Designing a minibinder against a Rhodobacterales DUF4440 protein

The target is a DUF4440 domain-containing protein from Rhodobacterales, possibly one domain of a longer chain.

Target sequence: MTISAIDALNKWKNAIDNGNLAGLDNMLADDFIFENRAGDKDDRNTVLEWANNADFTCNEFIVYHEDENVICGRHSFEAPDEPKQQVMFFARYEGGKCKFWKVHGS

Starting design: RERRYFRFKDRDRSRKDREERRREYEREFKEKLEEYRDYISEKTYNKLIKFVDAFFDNRDEDFDDSFFEFFYELIVEIAKLYREERRRR

Structure prediction before any mutation:
Amino acid sequence: MTISAIDALNKWKNAIDNGNLAGLDNMLADDFIFENRAGDKDDRNTVLEWANNADFTCNEFIVYHEDENVICGRHSFEAPDEPKQQVMFFARYEGGKCKFWKVHGS
Amino acid sequence: RERRYFRFKDRDRSRKDREERRREYEREFKEKLEEYRDYISEKTYNKLIKFVDAFFDNRDEDFDDSFFEFFYELIVEIAKLYREERRRR
């Protein structure tokens, strides 16, 4: 079954914008890892903490690829007093859970 | 050696050069993906071709070389993932 990139992005957005972690929490595998452009890695609990405390938002979702195992696309990043940025992402799924999410910012 | 004043001239002519570089990247990505064609299913190959097409169809976004390098790494990692699953079967 194809992983919906838009649904995944909306789960992040609900956590970041509204403090509603339920969708994100359910999507992430127990051993989930998030990796930024610099190669820093955050585990599942760390990611849920900063998503819950985010002072930024993401919009302008564009899907490049989605299949049964991986999704890739991009979104905007907007924070107070910062220029709008574009972020490209890649995520890998196993058993319907997200195991890995990597981002590359402009 | 690159001069700062000539960057504006280069940018004007480099609209054509940027488009040519994008086509070169697209060709390189597809050539790299072709190296995996015999090792992955036709279904997987076709999905990755669509991935490359979707990426390069985004002509309104000026990504720097680091974005192209990131995308290249993703294409390779995805192809390797499906190659390893096929070999284990």

The 89-residue binder lays its second and third helices against the target's strands. In helix 2, F51 and F55 meet target Y64. In helix 3, F67, F70 and F71 gather around target M88, while L74 and I78 rest on target F90. Binder N58, S66 and Y82 add hydrogen bonds.

All structures and outcomes here are a model's predictions, plausible but never measured. Each mutant carries swaps in the binder and is compared with the parent sequence, the best design up to that point.

1. F51 packs on target Y64, H65 and C72, F55 on target Y64 and M88, and N58 hydrogen-bonds to target R74. How does F51Y/F55H/N58Y fare? Result: It is predicted to fare worse. The model cannot place it confidently. Adding polar groups to two packing rings may be costly.

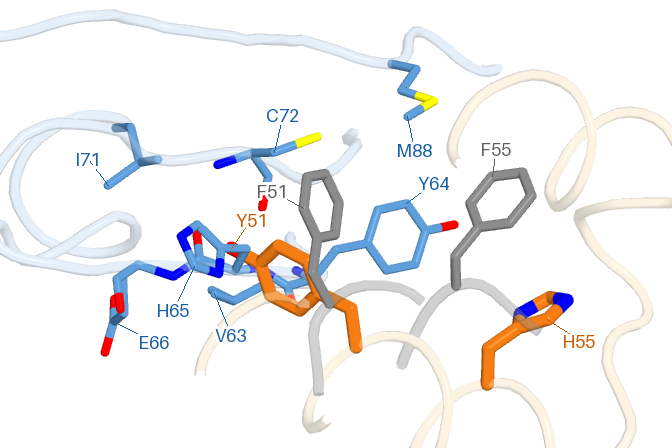
F51Y/F55H laid onto the parent's pose near target Y64, H65 and M88, with old side chains gray, new ones orange and target residues blue. The close-ups each come from a single predicted structure, whose polar contacts are dashed; the text goes by what most predictions agree on, which may be fewer bonds.

2. L74 packs on target F90, and Y82 hydrogen-bonds to target D67 and N69. Does L74I/Y82L raise, lower or preserve binding? Result: It roughly preserves predicted binding, and the parent stays. The pose shifts, I74 also reaches target C72, and binder E77 meets target F90. This packing may offset L82's loss of contact.

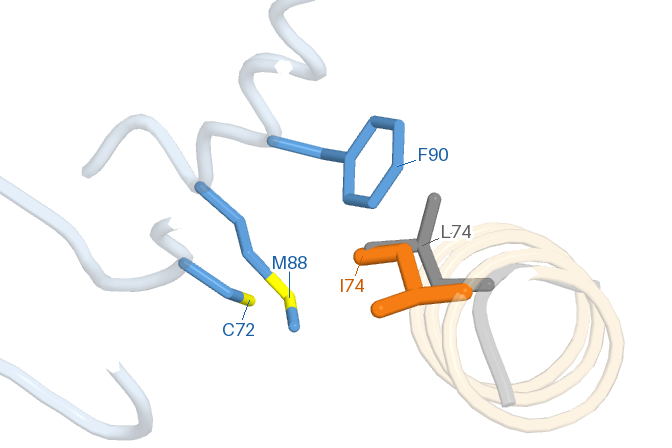
L74I beside target C72, M88 and F90.

3. E61 has no lasting contact, S66 hydrogen-bonds to target R37 and H104, and L81 grazes target V70. How does affinity change with E61Q/S66H/L81W? Result: Predicted affinity falls. No reliable pose emerges. The larger rings may crowd the interface, and histidine may not reproduce serine's bonds.

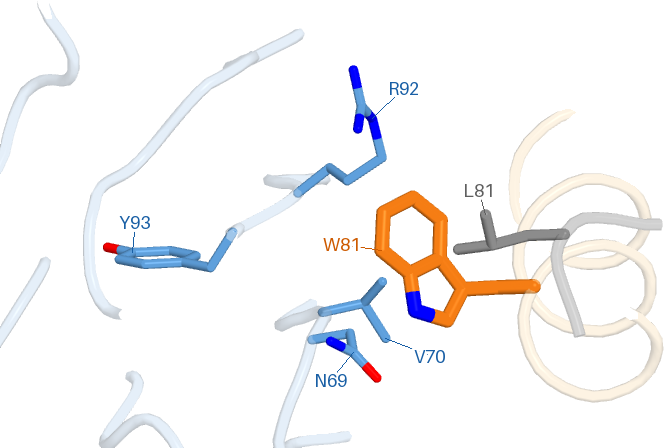
L81W beside target N69, V70 and R92.

4. F67 covers target M88 and H104 through S106, F70 packs on target M88, K102 and H104, and L81 brushes target V70. How does F67G/F70S/L81V compare? Result: It fares worse in the model. Its placement is uncertain. Two rings' worth of packing is removed, and glycine may loosen the helix.

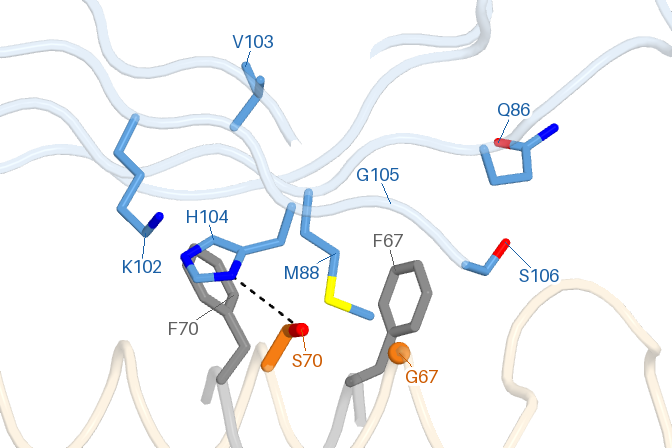
F67G/F70S beside target M88, K102 and H104.

5. F51 lies against target Y64, H65 and C72, F67 against target M88 and H104 through S106, and L74 against target F90. What does F51M/F67E/L74R do to binding? Result: It greatly raises predicted binding and becomes the parent sequence. M51 keeps the old partners, E67 retains only target M88, and binder R74 packs on target F90 and K102. The pose shifts: binder D60 forms a salt bridge with target R74, binder N58 and F70 gain target I62 and V103 respectively, and S66 loses target R37. The new seating may explain the gain, but no single swap can be credited.

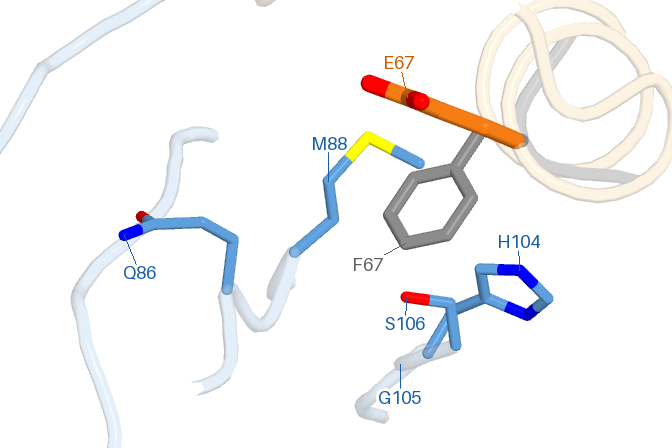
F67E beside target M88, H104 and S106.

6. K47 touches target H65 and hydrogen-bonds to target E66's backbone, F71 packs on target Y64, and Y82 bonds to target D67 and N69. What happens to affinity with K47Y/F71L/Y82Q? Result: Predicted affinity falls sharply. The model settles on no pose. Disturbing three separate contacts together may be too much.

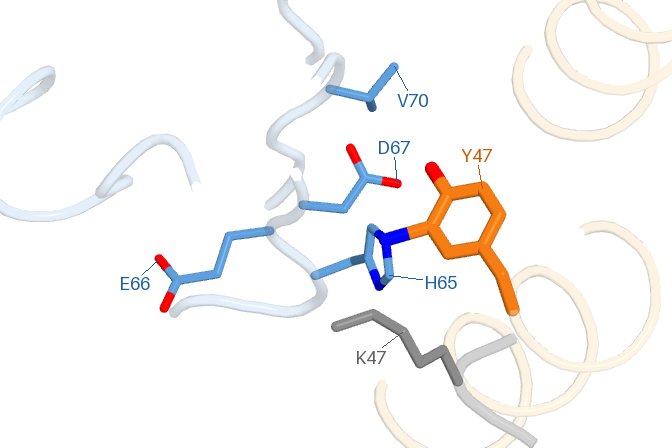
K47Y beside target H65, E66 and D67.

7. A54 packs on target Y64, E77 touches target F90 and forms a salt bridge with target R92, and L81 grazes target N69 and V70. How does A54M/E77K/L81P fare? Result: It is expected to fare far worse. No pose is dependable. Lysine would face a positive arginine, and proline probably disrupts helix 3.

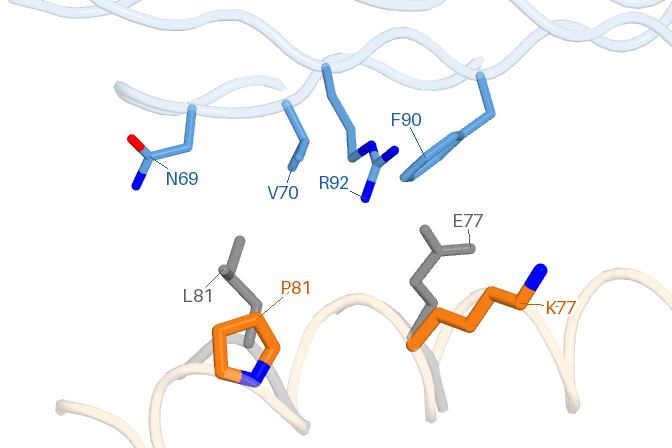
E77K/L81P laid onto the parent's pose near target V70, F90 and R92.

8. N58 packs on target I62 and bonds through its backbone to target R74, while E67 packs on target M88. Does N58H/E67D raise, lower or preserve binding? Result: It raises predicted binding and becomes the parent sequence. H58 keeps target I62, and binder D67 keeps target M88 while adding a hydrogen bond to target H104. The shorter acid may position its carboxylate better, although H58 could also contribute. The bonds from binder positions 58 and 60 to target R74 drop away.

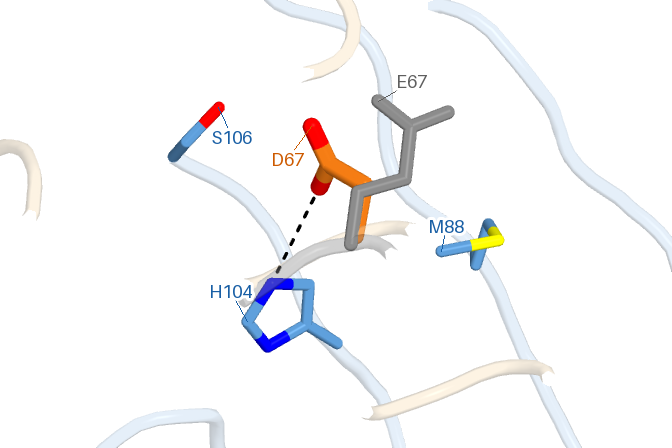
E67D beside target M88, H104 and S106.

9. F70 spans target M88, K102, V103 and H104, and binder R74 packs on target C72 and F90. How does affinity respond to F70T/R74I? Result: Predicted affinity drops steeply. I74 keeps both partners, but T70 loses target K102 and V103, and binder D67 leaves target M88. Isoleucine was tolerated in mutant 2, so the missing ring is the likelier cause.

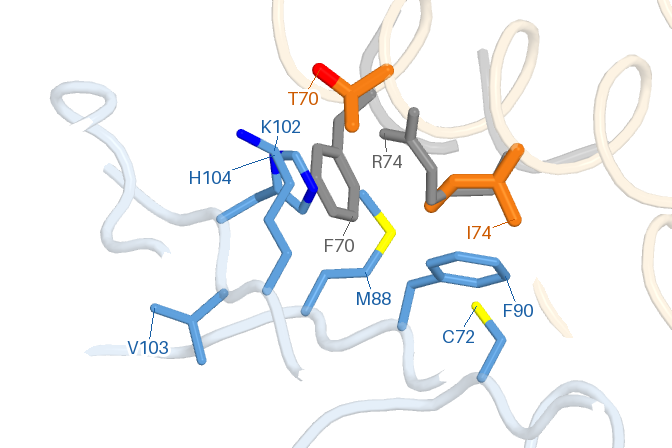
F70T/R74I beside target M88, F90, K102 and V103.

10. M51 packs on target Y64, H65 and C72, S66 hydrogen-bonds to target H104, and E77 rests on target F90. How does M51Y/S66T/E77A compare? Result: It fares far worse in the model. Its position is unresolved. Tyrosine at 51 also featured in mutant 1 and may fit poorly, but neither mutant isolates it.

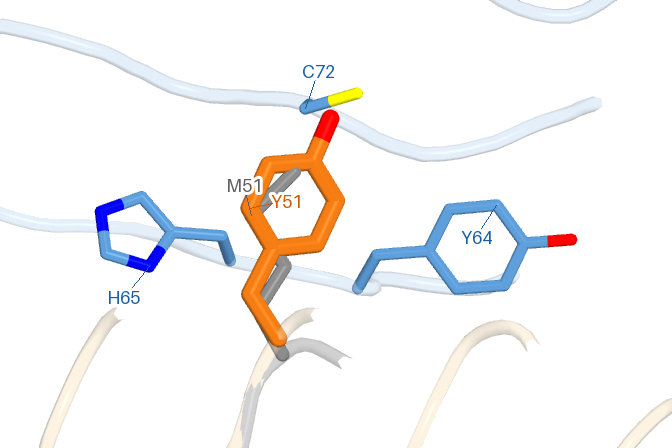
M51Y beside target Y64, H65 and C72.

11. A54 sits on target Y64, while R59 and E85 have no lasting target contact. What does A54I/R59Q/E85Q do to binding? Result: It raises predicted binding and becomes the parent sequence. I54 stays on target Y64, and Q59 and Q85 just reach target R74 and N69 respectively. Isoleucine may cover the tyrosine more fully, and removing R59's charge may ease repulsion from target R74.

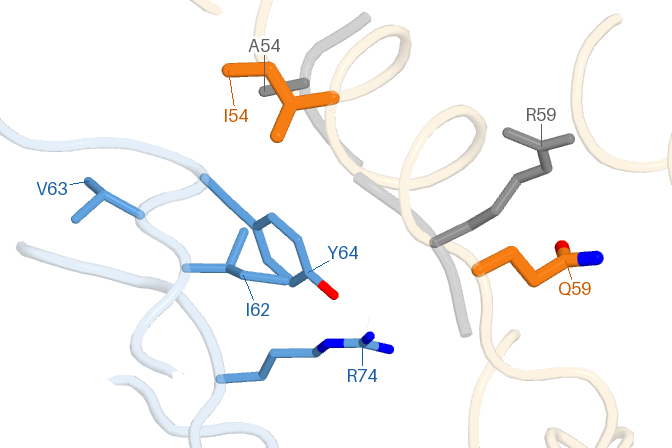
A54I/R59Q beside target I62, Y64 and R74.

12. D60 grazes target R74 and Q86, S66 hydrogen-bonds to target H104, and binder R74 packs on target C72 and F90. How does affinity change with D60E/S66I/R74Q? Result: Predicted affinity falls. E60 gains a salt bridge with target R74, and Q74 a hydrogen bond to target K102. However, I66 only packs on target H104, and binder D67 leaves target M88. These losses may outweigh the gains.

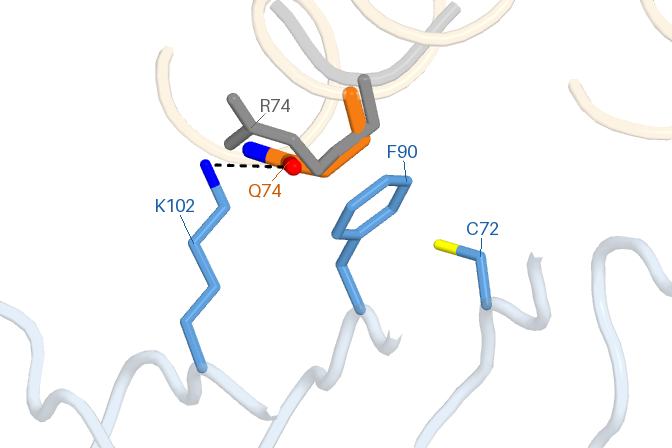
R74Q beside target C72, F90 and K102.

13. R21 in helix 1 makes no steady target contact, while K47 touches target H65 and bonds to target E66's backbone. How does R21E/K47E fare? Result: It is predicted to fare about equally, and the parent stays. E47 keeps target H65 but loses the bond and sits near the like-charged target D67. The contacts do not explain why this costs so little.

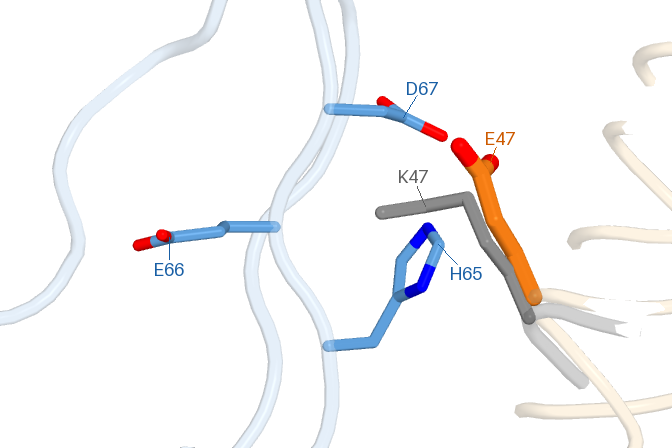
K47E beside target H65, E66 and D67.

14. S66 hydrogen-bonds to target H104, and F70 covers target M88 and K102 through H104. Does S66A/F70M raise, lower or preserve binding? Result: It greatly lowers predicted binding. A66 loses contact and M70 keeps only target H104. Alanine lacks a hydroxyl and methionine a broad, flat face, so both swaps plausibly weaken this patch.

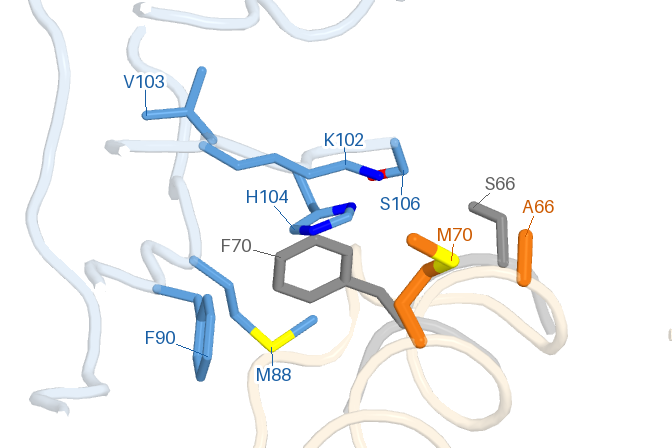
S66A/F70M beside target M88, K102, V103 and H104.

15. H58 contacts target I62 and R74, F70 spans target M88 and K102 through H104, and E77 packs on target F90. What happens to affinity with H58W/F70N/E77L? Result: Predicted affinity falls sharply. The model finds no convincing placement. Losing F70's ring is again a suspect, and tryptophan may be too bulky at 58.

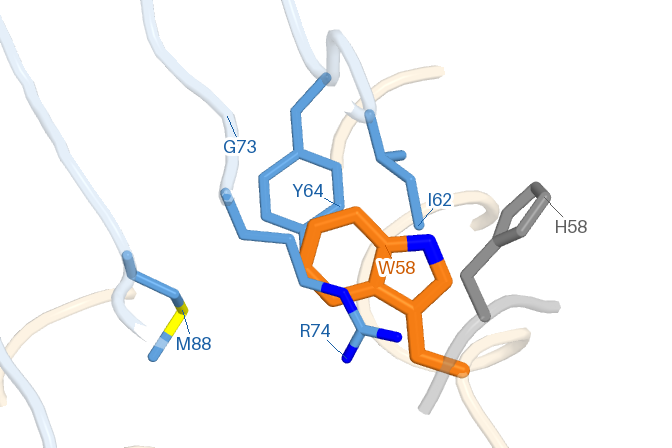
H58W laid onto the parent's pose near target I62, Y64 and R74.

16. Binder D67 packs on target M88 and hydrogen-bonds to target H104 and S106, next to F70 on target M88 and K102 through H104. How does D67E/F70Y compare? Result: It fares worse in the model. E67 loses both bonds, and Y70 loses target K102 and V103. An extra methylene and an extra hydroxyl seem to upset a close fit.

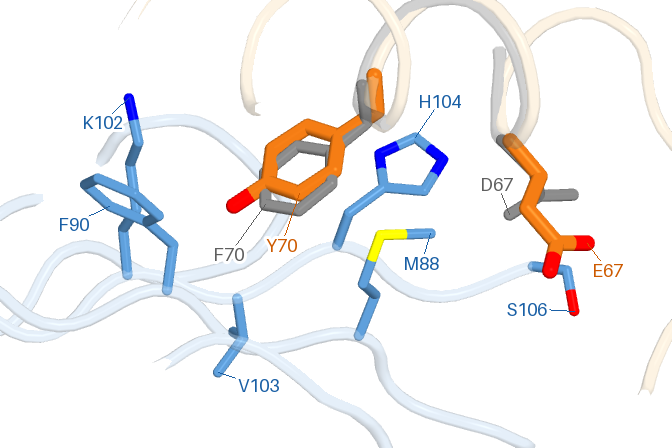
D67E/F70Y beside target M88, K102, H104 and S106.

17. R22 and Y39 have no steady target contact, while M51 packs on target Y64, H65 and C72. What does R22V/Y39E/M51A do to binding? Result: It roughly preserves predicted binding, and the parent stays. A51 touches only target Y64, and binder R74 leaves target C72, suggesting that these contacts with C72 contribute little.

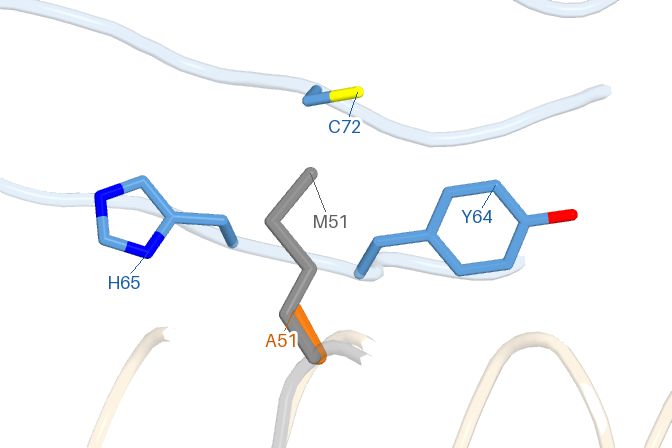
M51A beside target Y64, H65 and C72.

18. D12 has no lasting contact, binder R74 packs on target C72 and F90, and Y82 hydrogen-bonds to target D67 and N69. How does affinity respond to D12A/R74S/Y82K? Result: Predicted affinity holds about steady, and the parent stays. S74 keeps target F90, and binder F70 gains target F89 and F90. K82 forms salt bridges with target D67 and E68 and bonds to target N69. Lysine suits this acidic loop and may offset the reduced packing at 74.

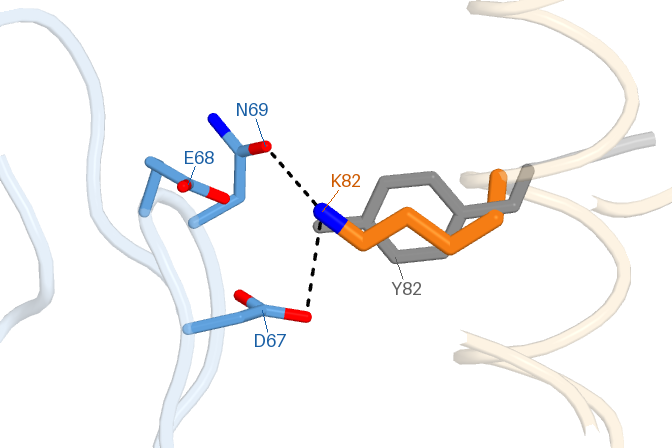
Y82K beside target D67, E68 and N69.

19. K47 contacts target H65 and E66, binder R74 packs on target C72 and F90, and L81 grazes target N69, V70 and R92. How does K47N/R74E/L81I fare? Result: It is predicted to fare worse. N47 only brushes target H65, I81 packs on target R92, and E74 loses target C72 but forms a salt bridge with target K102. Positions 47 and 74 tolerated other swaps, so the contacts offer no clear explanation.

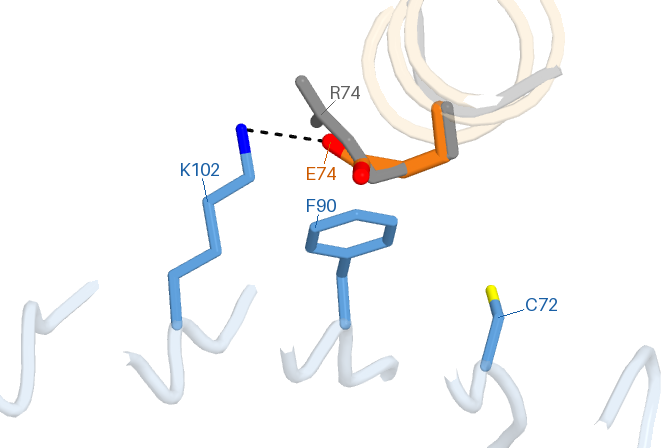
R74E beside target C72, F90 and K102.

The best design overall is mutant 11, which differs from the start by F51M/A54I/N58H/R59Q/F67D/L74R/E85Q. It is predicted to bind far better than the starting design, with a confidently modelled interface.

Final design: RERRYFRFKDRDRSRKDREERRREYEREFKEKLEEYRDYISEKTYNKLIKMVDIFFDHQDEDFDDSDFEFFYERIVEIAKLYREQRRRR

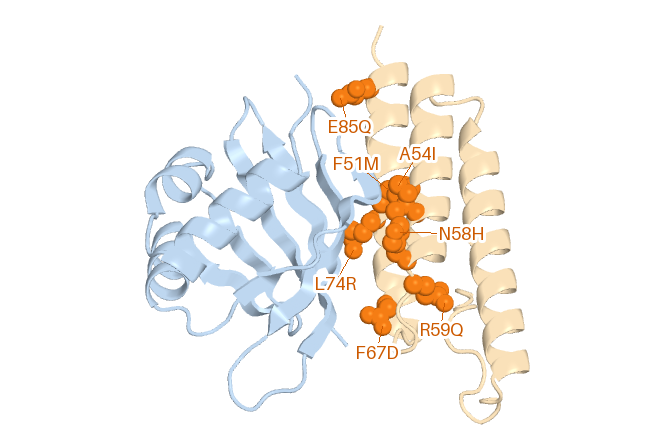
The final complex, with the target pale blue, the binder pale orange and side chains changed from the start as orange spheres.

What does this target want from a binder? The predictions favor a close fit around target M88 and K102 through S106: phenylalanine at binder position 70, flanked by short hydrogen-bonding side chains, serine at 66 and aspartate at 67. Every mutant replacing F70 or S66 does worse, though each carries other swaps too.

The modelled interface also favors hydrophobic cover for target Y64 from binder I54, F55 and F71, with histidine at 58 against target I62. Binder E77 and I78 rest on target F90. Positions 47, 51, 74 and 82 appear more forgiving: methionine or alanine serves at 51, arginine or serine at 74, and tyrosine or lysine at 82, facing the target's acidic loop.

With the same caution about combined swaps, the predictions argue against tyrosine at 51, large rings at 58, and replacing E77 or L81, especially with a positive charge near target R92 or a proline within the helix. They give no reason to trade the fit around target H104 for salt bridges elsewhere.